# Nanobody design against a Xanthomonadaceae TfoX/Sxy family protein

Target, a TfoX/Sxy family protein from Xanthomonadaceae: MSADLIGHLRDLFAPMGTLTARAMFGGHGLYLDGLLVGVFIEDALYLKVDAHTQPDFEAAGCAPYVYGLTDKPLTMSYWSVPEDAMDSPQAMQPWARRAIEAALRKPVKKPAARKPRGRTR

Starting nanobody, numbered sequentially rather than by an antibody scheme: QVQLVETGGGLVQPGGSLRLSCTASGFTFSDSIMNWVRQAPGKGLEWLSRIAGRTGRTKYADSVKGRFTISRDNAKNTLYLQMNSLQPDDTAVYFCARELLGGPAPMEESASWGQGTQVTVSS

Predicted complex (target, then binder):
């Protein structure tokens, strides 16, 4: 992945926050203000998706990243974006917002409340 | 107990070649995705190459594609990196890394690591 491409990704996400990239095996993890919202792996951008947003990605013809280097390929909760999303920050924005929403639905962990049982009872 | 031990580093002239080895123990090597990663002085970690356990499928960073070749010998629990056409910018500590499964995460948090072997490319 070239430095020009990482710079382009930062520009595409700039309206949503500060994008940072951290090296991962096979590519880069993409963090928006510290929140992991996507990955750039195998020369393609994949954004965080959950059950709530997945129908929108499917309707647009996107596909999940498949981690196929294991004996049992793993379908990851990161999906490609439509090709035109890479053209401008405006085109990226609806997809980036969906990724942020999916990432924020994760439980929040706090140091003083390590390992609570939650609210099941 | 997981152990990864890199060997084969050293001093080499520009244009030269080296072959790194990494011997593994404490886990099922043939099931594991293995990686080479390097760290140049004062720089962060740079992922270089990845190889699947069963299929042997490989991937390379653009910076080393065509010059470096990752391979494995599952019978010997050993990972290799053949490095050709070495240049001063390849000077770094080279690490063998066992990738932990569980989705995308920073390399520092998602692998078992060896101690590294120093490669120095200079006249």

All structures and outcomes here are computed predictions, with no binding measurements behind them.

## CDR3 and the surface around target Arg22 and Phe25

With E109K+S110K, predicted affinity is essentially unchanged. In the binder's CDR3, Lys109 loses the glancing contact that Glu109 makes with target Arg22, while position 110 only grazes target Phe25 as either serine or lysine. Both sites appear peripheral, and the starting design remains the parent sequence.

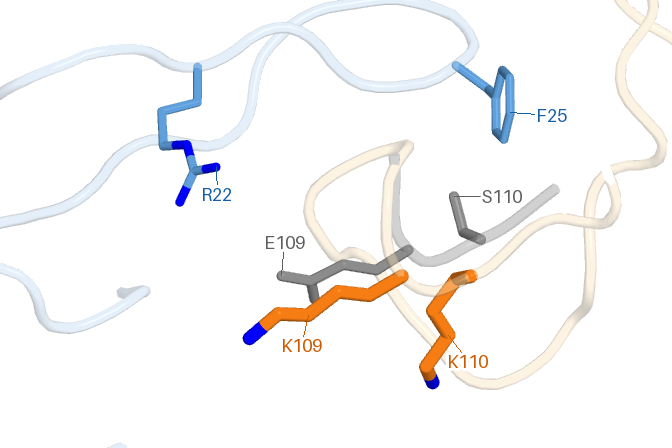
E109K+S110K near target Arg22 and Phe25, with old side chains in gray, new ones in orange and target residues in blue. Here and below, any dashes link polar atoms that lie close in one sampled model; some don't hold up in repeat predictions, and the text doesn't count them.

R54K+E99I is predicted to be damaging. In the parent, binder Arg54 forms a salt bridge with target Asp71, and binder Glu99 lies against target Phe25 while hydrogen bonding to target Tyr67. The mutant cannot be placed reliably. Isoleucine cannot make that hydrogen bond, a plausible cause, although the two mutations are not separated.

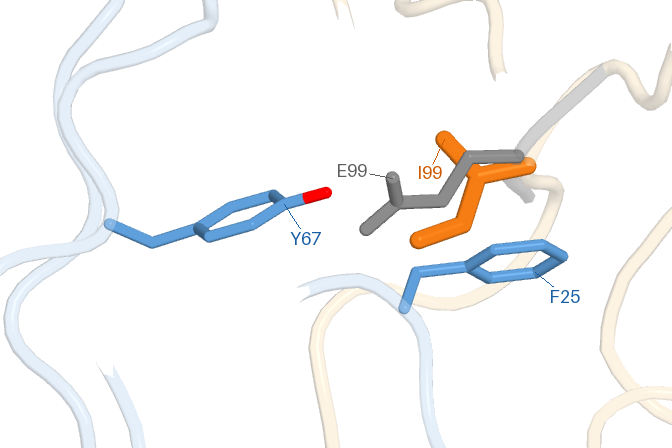
E99I overlaid on the parent's pose, beside target Phe25 and Tyr67.

Predicted affinity decreases with R54G+P106N. Glycine removes the side chain that pairs with target Asp71, and a polar asparagine replaces the proline resting on target Arg22 and Tyr31. No dependable binding mode emerges, and either change could be responsible.

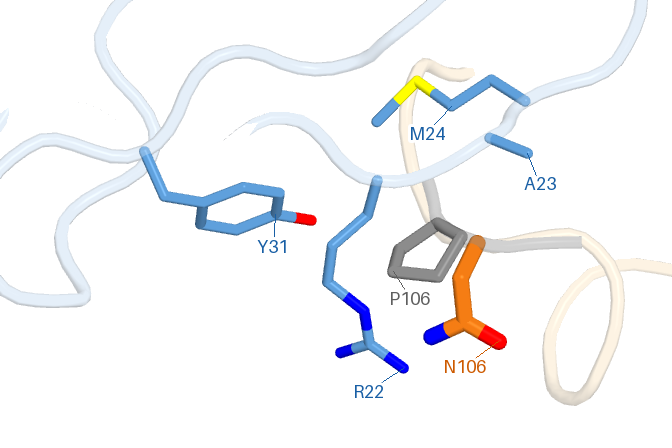
P106N overlaid on the parent's pose, with target Arg22, Ala23, Met24 and Tyr31.

P106V alone also has a negative predicted effect. Valine is nonpolar, yet putting it in place of the ring that meets target Arg22 and Tyr31 leaves the pose uncertain. This suggests that proline's shape or its restraint on the CDR3 backbone matters beyond hydrophobicity.

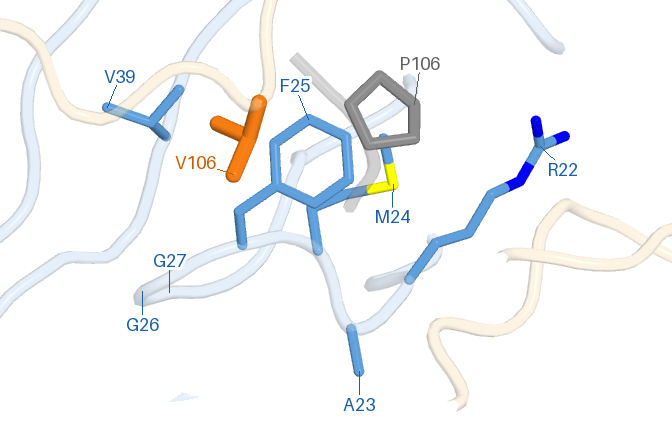
P106V beside target Arg22 through Gly27 and Val39.

The modelled interface deteriorates sharply with R54Y+P104N. The parent's Pro104 sits against target Met24, Val39 and Tyr78, a hydrophobic patch that probably suits an amide poorly. Tyrosine also removes the charge facing target Asp71, and without a trustworthy pose the two effects cannot be disentangled.

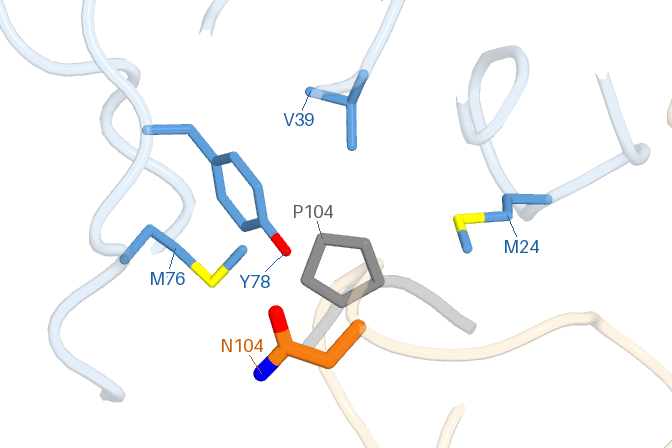
P104N among target Met24, Val39, Met76 and Tyr78.

For M107Q, predicted affinity decreases. Binder Met107 lies along target Ala23, Met24 and Phe25, making a backbone-to-backbone hydrogen bond with that alanine, whereas the mutant has no well-defined placement. Glutamine offers the same backbone groups, so the likelier problem is its polar tip on a nonpolar surface.

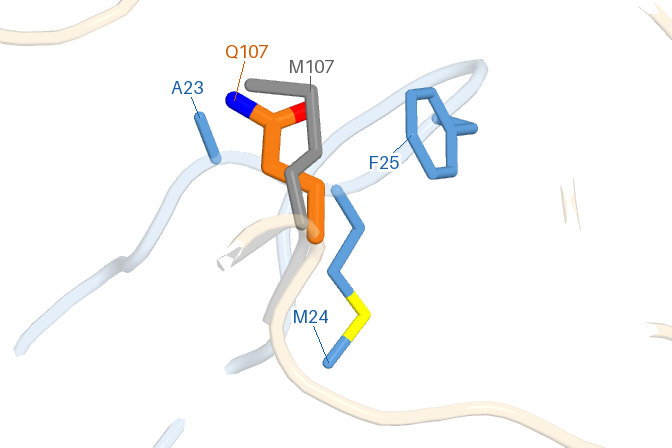
M107Q superposed on the parent's pose, with target Ala23, Met24 and Phe25.

I33V+S110P is predicted to be strongly damaging. Binder Ile33, in CDR1, contacts target Tyr67 and Leu69, while binder Ser110 only brushes target Phe25. Valine may leave a gap and proline may distort CDR3, but the mutant complex is too uncertain to support either explanation.

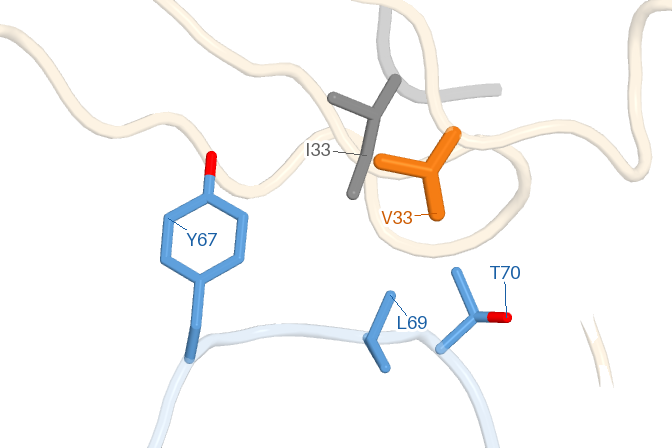
I33V next to target Tyr67, Leu69 and Thr70.

The predicted effect of N35L+E99M is strongly negative. Binder Asn35 and Glu99 both flank target Phe25, and making them hydrophobic yields no convincing pose. Even beside an aromatic ring, polar residues may be needed, perhaps here for the glutamate's hydrogen bond to target Tyr67.

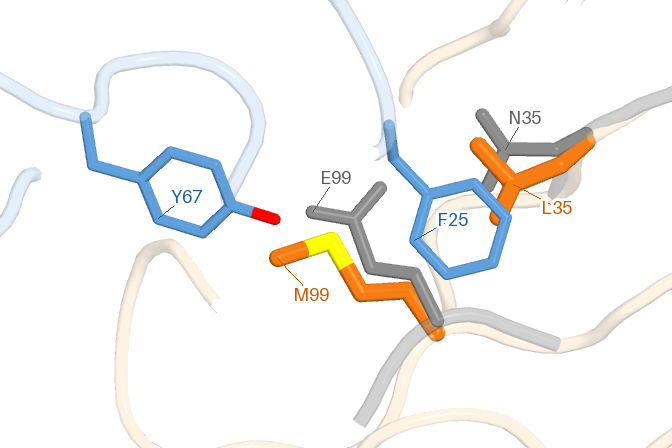
N35L+E99M superposed on the parent's pose, with target Phe25 and Tyr67.

## CDR3 and the target loop from Tyr67 to Tyr78

With G103E, predicted affinity increases. Binder Gly103 hardly reaches target Met76, whereas glutamate forms salt bridges with target Lys48 and Lys106. Pairing with these positive charges appears to outweigh a lost contact between binder Lys59 and target Glu42. This mutant becomes the parent sequence.

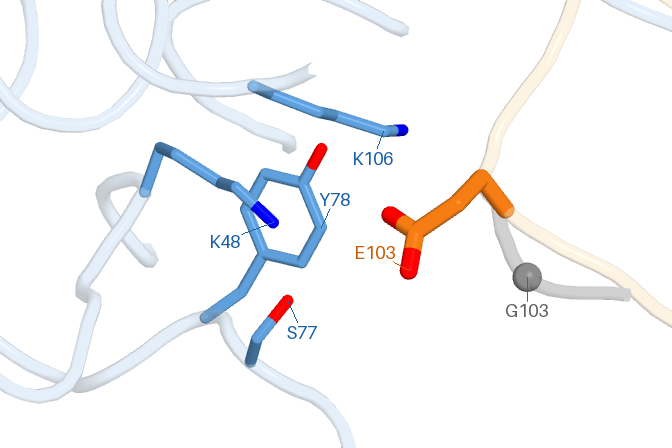
G103E with target Lys48, Ser77, Tyr78 and Lys106, the previous binder overlaid on the new pose.

The modelled interface improves greatly with L100Y+L101P. Binder position 100 has no persistent target contact before or after, and Pro101 touches target Tyr67 and Thr70 as leucine does. Elsewhere, binder Glu99 gains packing against target Tyr67, and binder Glu103 gains contact with target Met76 and a hydrogen bond to the backbone of target Ser77. Binder Arg50 releases target Tyr67, and binder Ala52 loosens from target Leu69. Proline may stabilize a favorable loop shape, but neither mutation is tested alone. Both are carried forward.

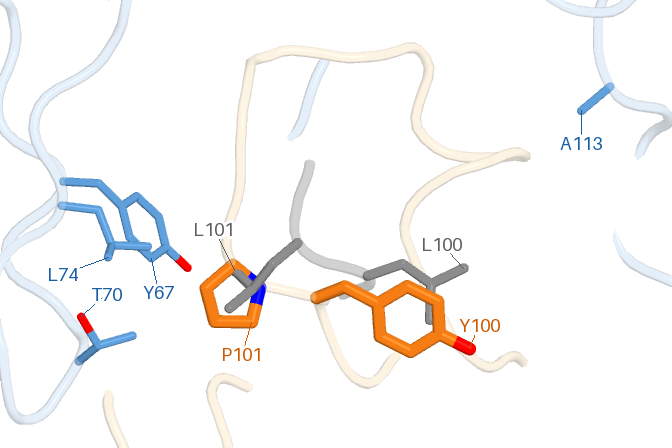
L100Y+L101P with target Tyr67, Thr70, Leu74 and Ala113.

E99K+P104Q decreases predicted affinity steeply. Lysine reverses the charge of the binder's hydrogen bond acceptor for target Tyr67, and glutamine puts a polar group where proline meets target Val39 and Tyr78. Either could explain why no reliable complex is found.

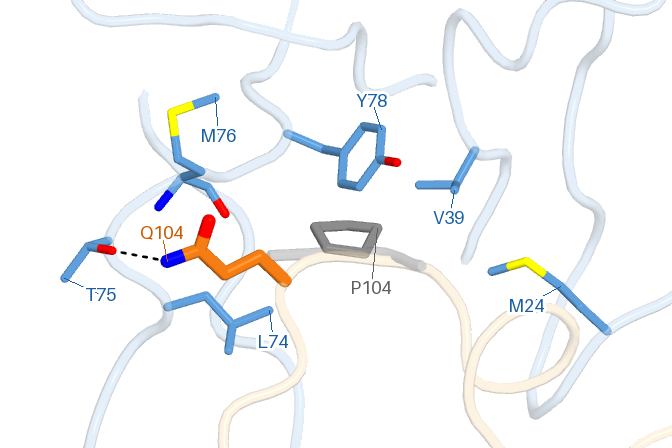
P104Q near target Met24, Val39, Met76 and Tyr78.

For Y100E+G102E, the predicted effect is strongly negative. Binder Glu102 trades glycine's faint contacts with target Leu74 and Met76 for a salt bridge to target Arg114, while binder Glu100 just skims target Thr120. The pose shifts, and binder Glu103 loses target Met76 and the Ser77 backbone while pairing with target Lys106. The new salt bridges seem not to repay the disturbed fit.

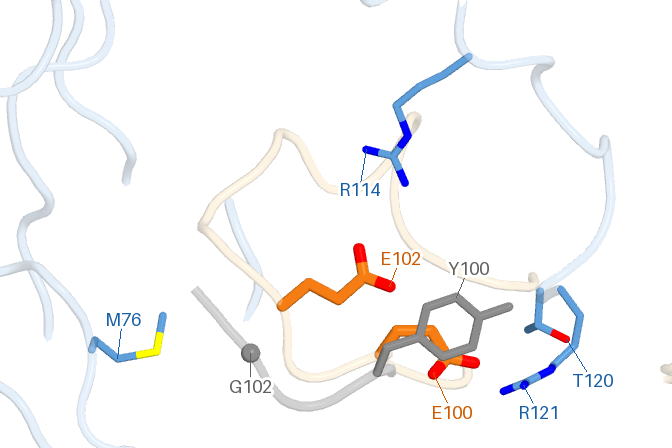
Y100E+G102E with target Met76, Arg114, Thr120 and Arg121.

E99D is predicted to be severely damaging. Aspartate keeps the charge and the contact with target Phe25, but neither touches nor hydrogen bonds to target Tyr67. Binder Glu103 also leaves target Met76 and Ser77 for target Lys106. Because this mutant differs by a single methylene, it suggests that position 99 depends on glutamate's reach.

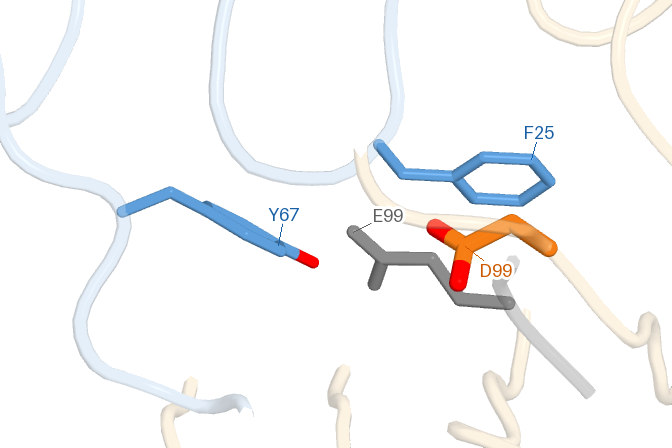
E99D beside target Phe25 and Tyr67.

With R54K+E103G, the modelled interface deteriorates markedly. Binder Lys54 touches target Asp71 without arginine's salt bridge, and binder Gly103 loses the hydrogen bonds to target Ser77 and most contact with target Met76. The nanobody shifts, and its Glu99 and Pro101 no longer pack against target Tyr67. Given the earlier gain from G103E alone, the reversion is the likelier cause.

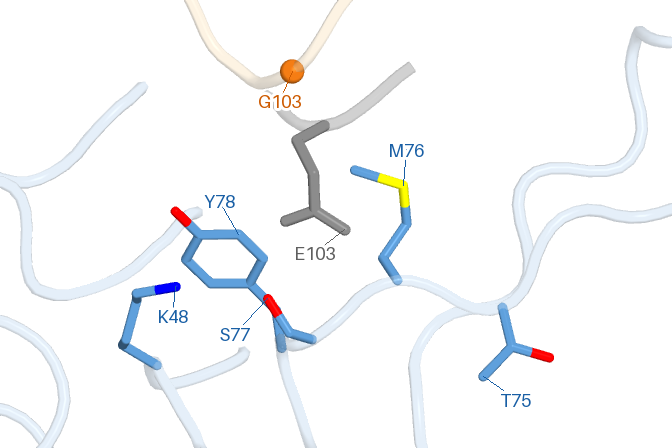
E103G with target Lys48, Met76, Ser77 and Tyr78.

## CDR1, CDR2 and the surface around target Leu69

Predicted affinity decreases greatly for I33F+E103G. Phenylalanine adds bulk where isoleucine fits against target Tyr67 and Leu69, and glycine again removes the side chain that engages target Ser77. The pose is unresolved, and the reversion obscures any separate cost of the larger ring.

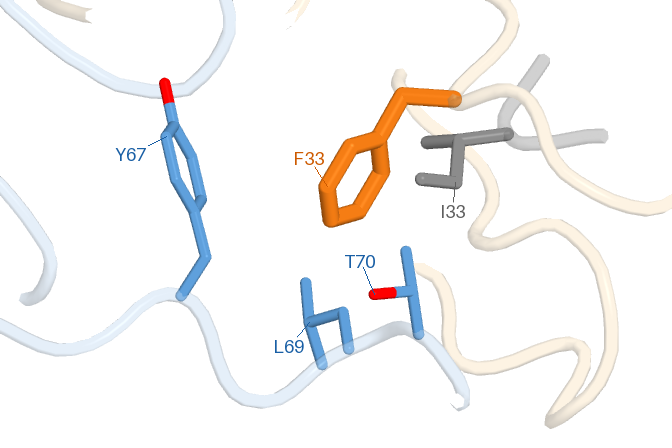
I33F facing target Tyr67, Leu69 and Thr70.

A52S+Y100D has a large negative predicted effect. Binder Ser52 makes fuller contact with target Leu69 than alanine does, and position 100 still has no lasting partner. Binder Lys59 gains contact with target Glu42, while binder Glu103 loses packing against target Ser77. These modest changes do not explain the size of the loss.

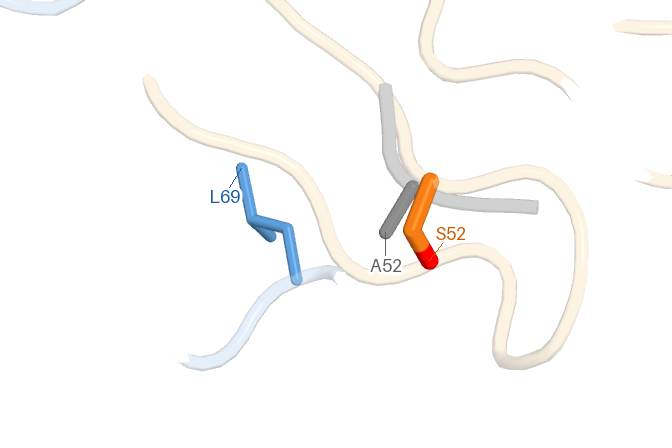
A52S beside target Leu69.

R50I+A97Y is predicted to be highly damaging. Binder Arg50 contacts target Phe25 and Leu69 and hydrogen bonds to the Phe25 backbone, while binder Ala97 borders the same phenylalanine. Isoleucine cannot supply that bond and tyrosine may crowd the ring, though the mutant gives no credible pose in which to check either idea.

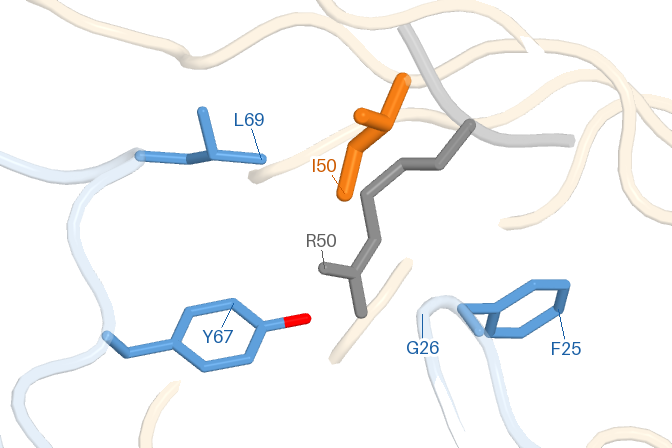
R50I with target Phe25, Gly26, Tyr67 and Leu69.

R50K+R54K is predicted to be advantageous. Binder Lys50 stays against target Phe25 and Leu69 but hydrogen bonds to target Tyr67 instead of the Phe25 backbone. Binder Lys54 contacts target Asp71 without the salt bridge. Binder Ile33 now reaches target Thr70, and binder Ala52 and Arg57 close onto target Leu69. A snugger fit along this loop may explain the gain, which cannot be assigned to either lysine alone. Both are kept.

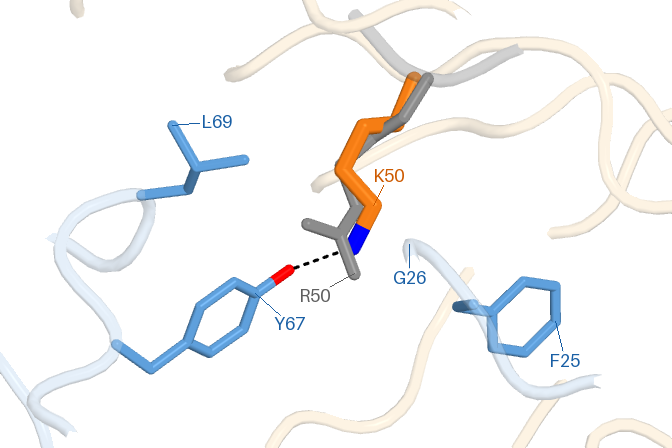
R50K with target Phe25, Gly26, Tyr67 and Leu69.

## The whole interface

The best design carries R50K+R54K+L100Y+L101P+G103E. Its interface is modelled with confidence, and its predicted affinity is far higher than that of the starting nanobody.

Final sequence: QVQLVETGGGLVQPGGSLRLSCTASGFTFSDSIMNWVRQAPGKGLEWLSKIAGKTGRTKYADSVKGRFTISRDNAKNTLYLQMNSLQPDDTAVYFCAREYPGEPAPMEESASWGQGTQVTVSS

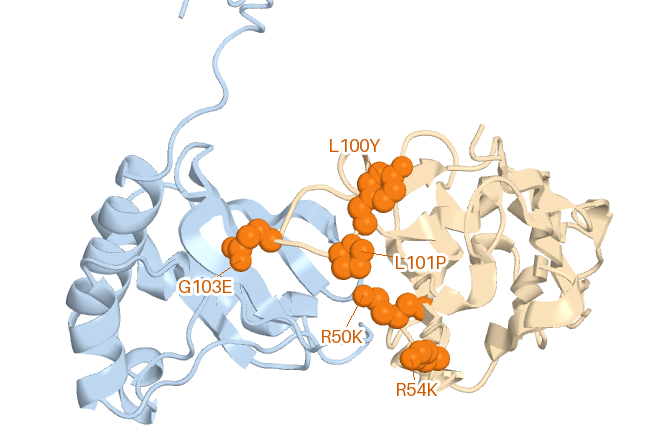
The final complex, with the target in pale blue, the binder in pale orange and the mutated side chains as orange spheres.

The predictions favor a binder that surrounds target Phe25 and grips the loop bearing target Tyr67 and Leu69. Binder Asn35, Val37, Trp47, Ala97, Met107, Ala111 and Trp113 line the phenylalanine, while binder Ile33, Ala52 and Pro101 meet the loop. Two binder positions link these regions: 99, best filled by a glutamate long enough to hydrogen bond to target Tyr67, and 50, where a long, basic hydrogen bond donor fits.

In CDR3, the models favor Tyr100 and Pro101 together, Glu103 facing target Lys48 and Ser77, and nonpolar Pro104, Pro106 and Met107 against the target's strands and nearby aromatic rings. Binder Glu108 keeps its salt bridge with target Arg22, whereas the one from binder position 54 to target Asp71 appears dispensable.

The clearest predicted liabilities in the binder are shortening Glu99, replacing Pro106 and making Met107 polar. Paired mutations also argue, less directly, against polar residues at 104, acidic residues at 100 or 102, a change of size at 33, bulk at 97 and proline at 110.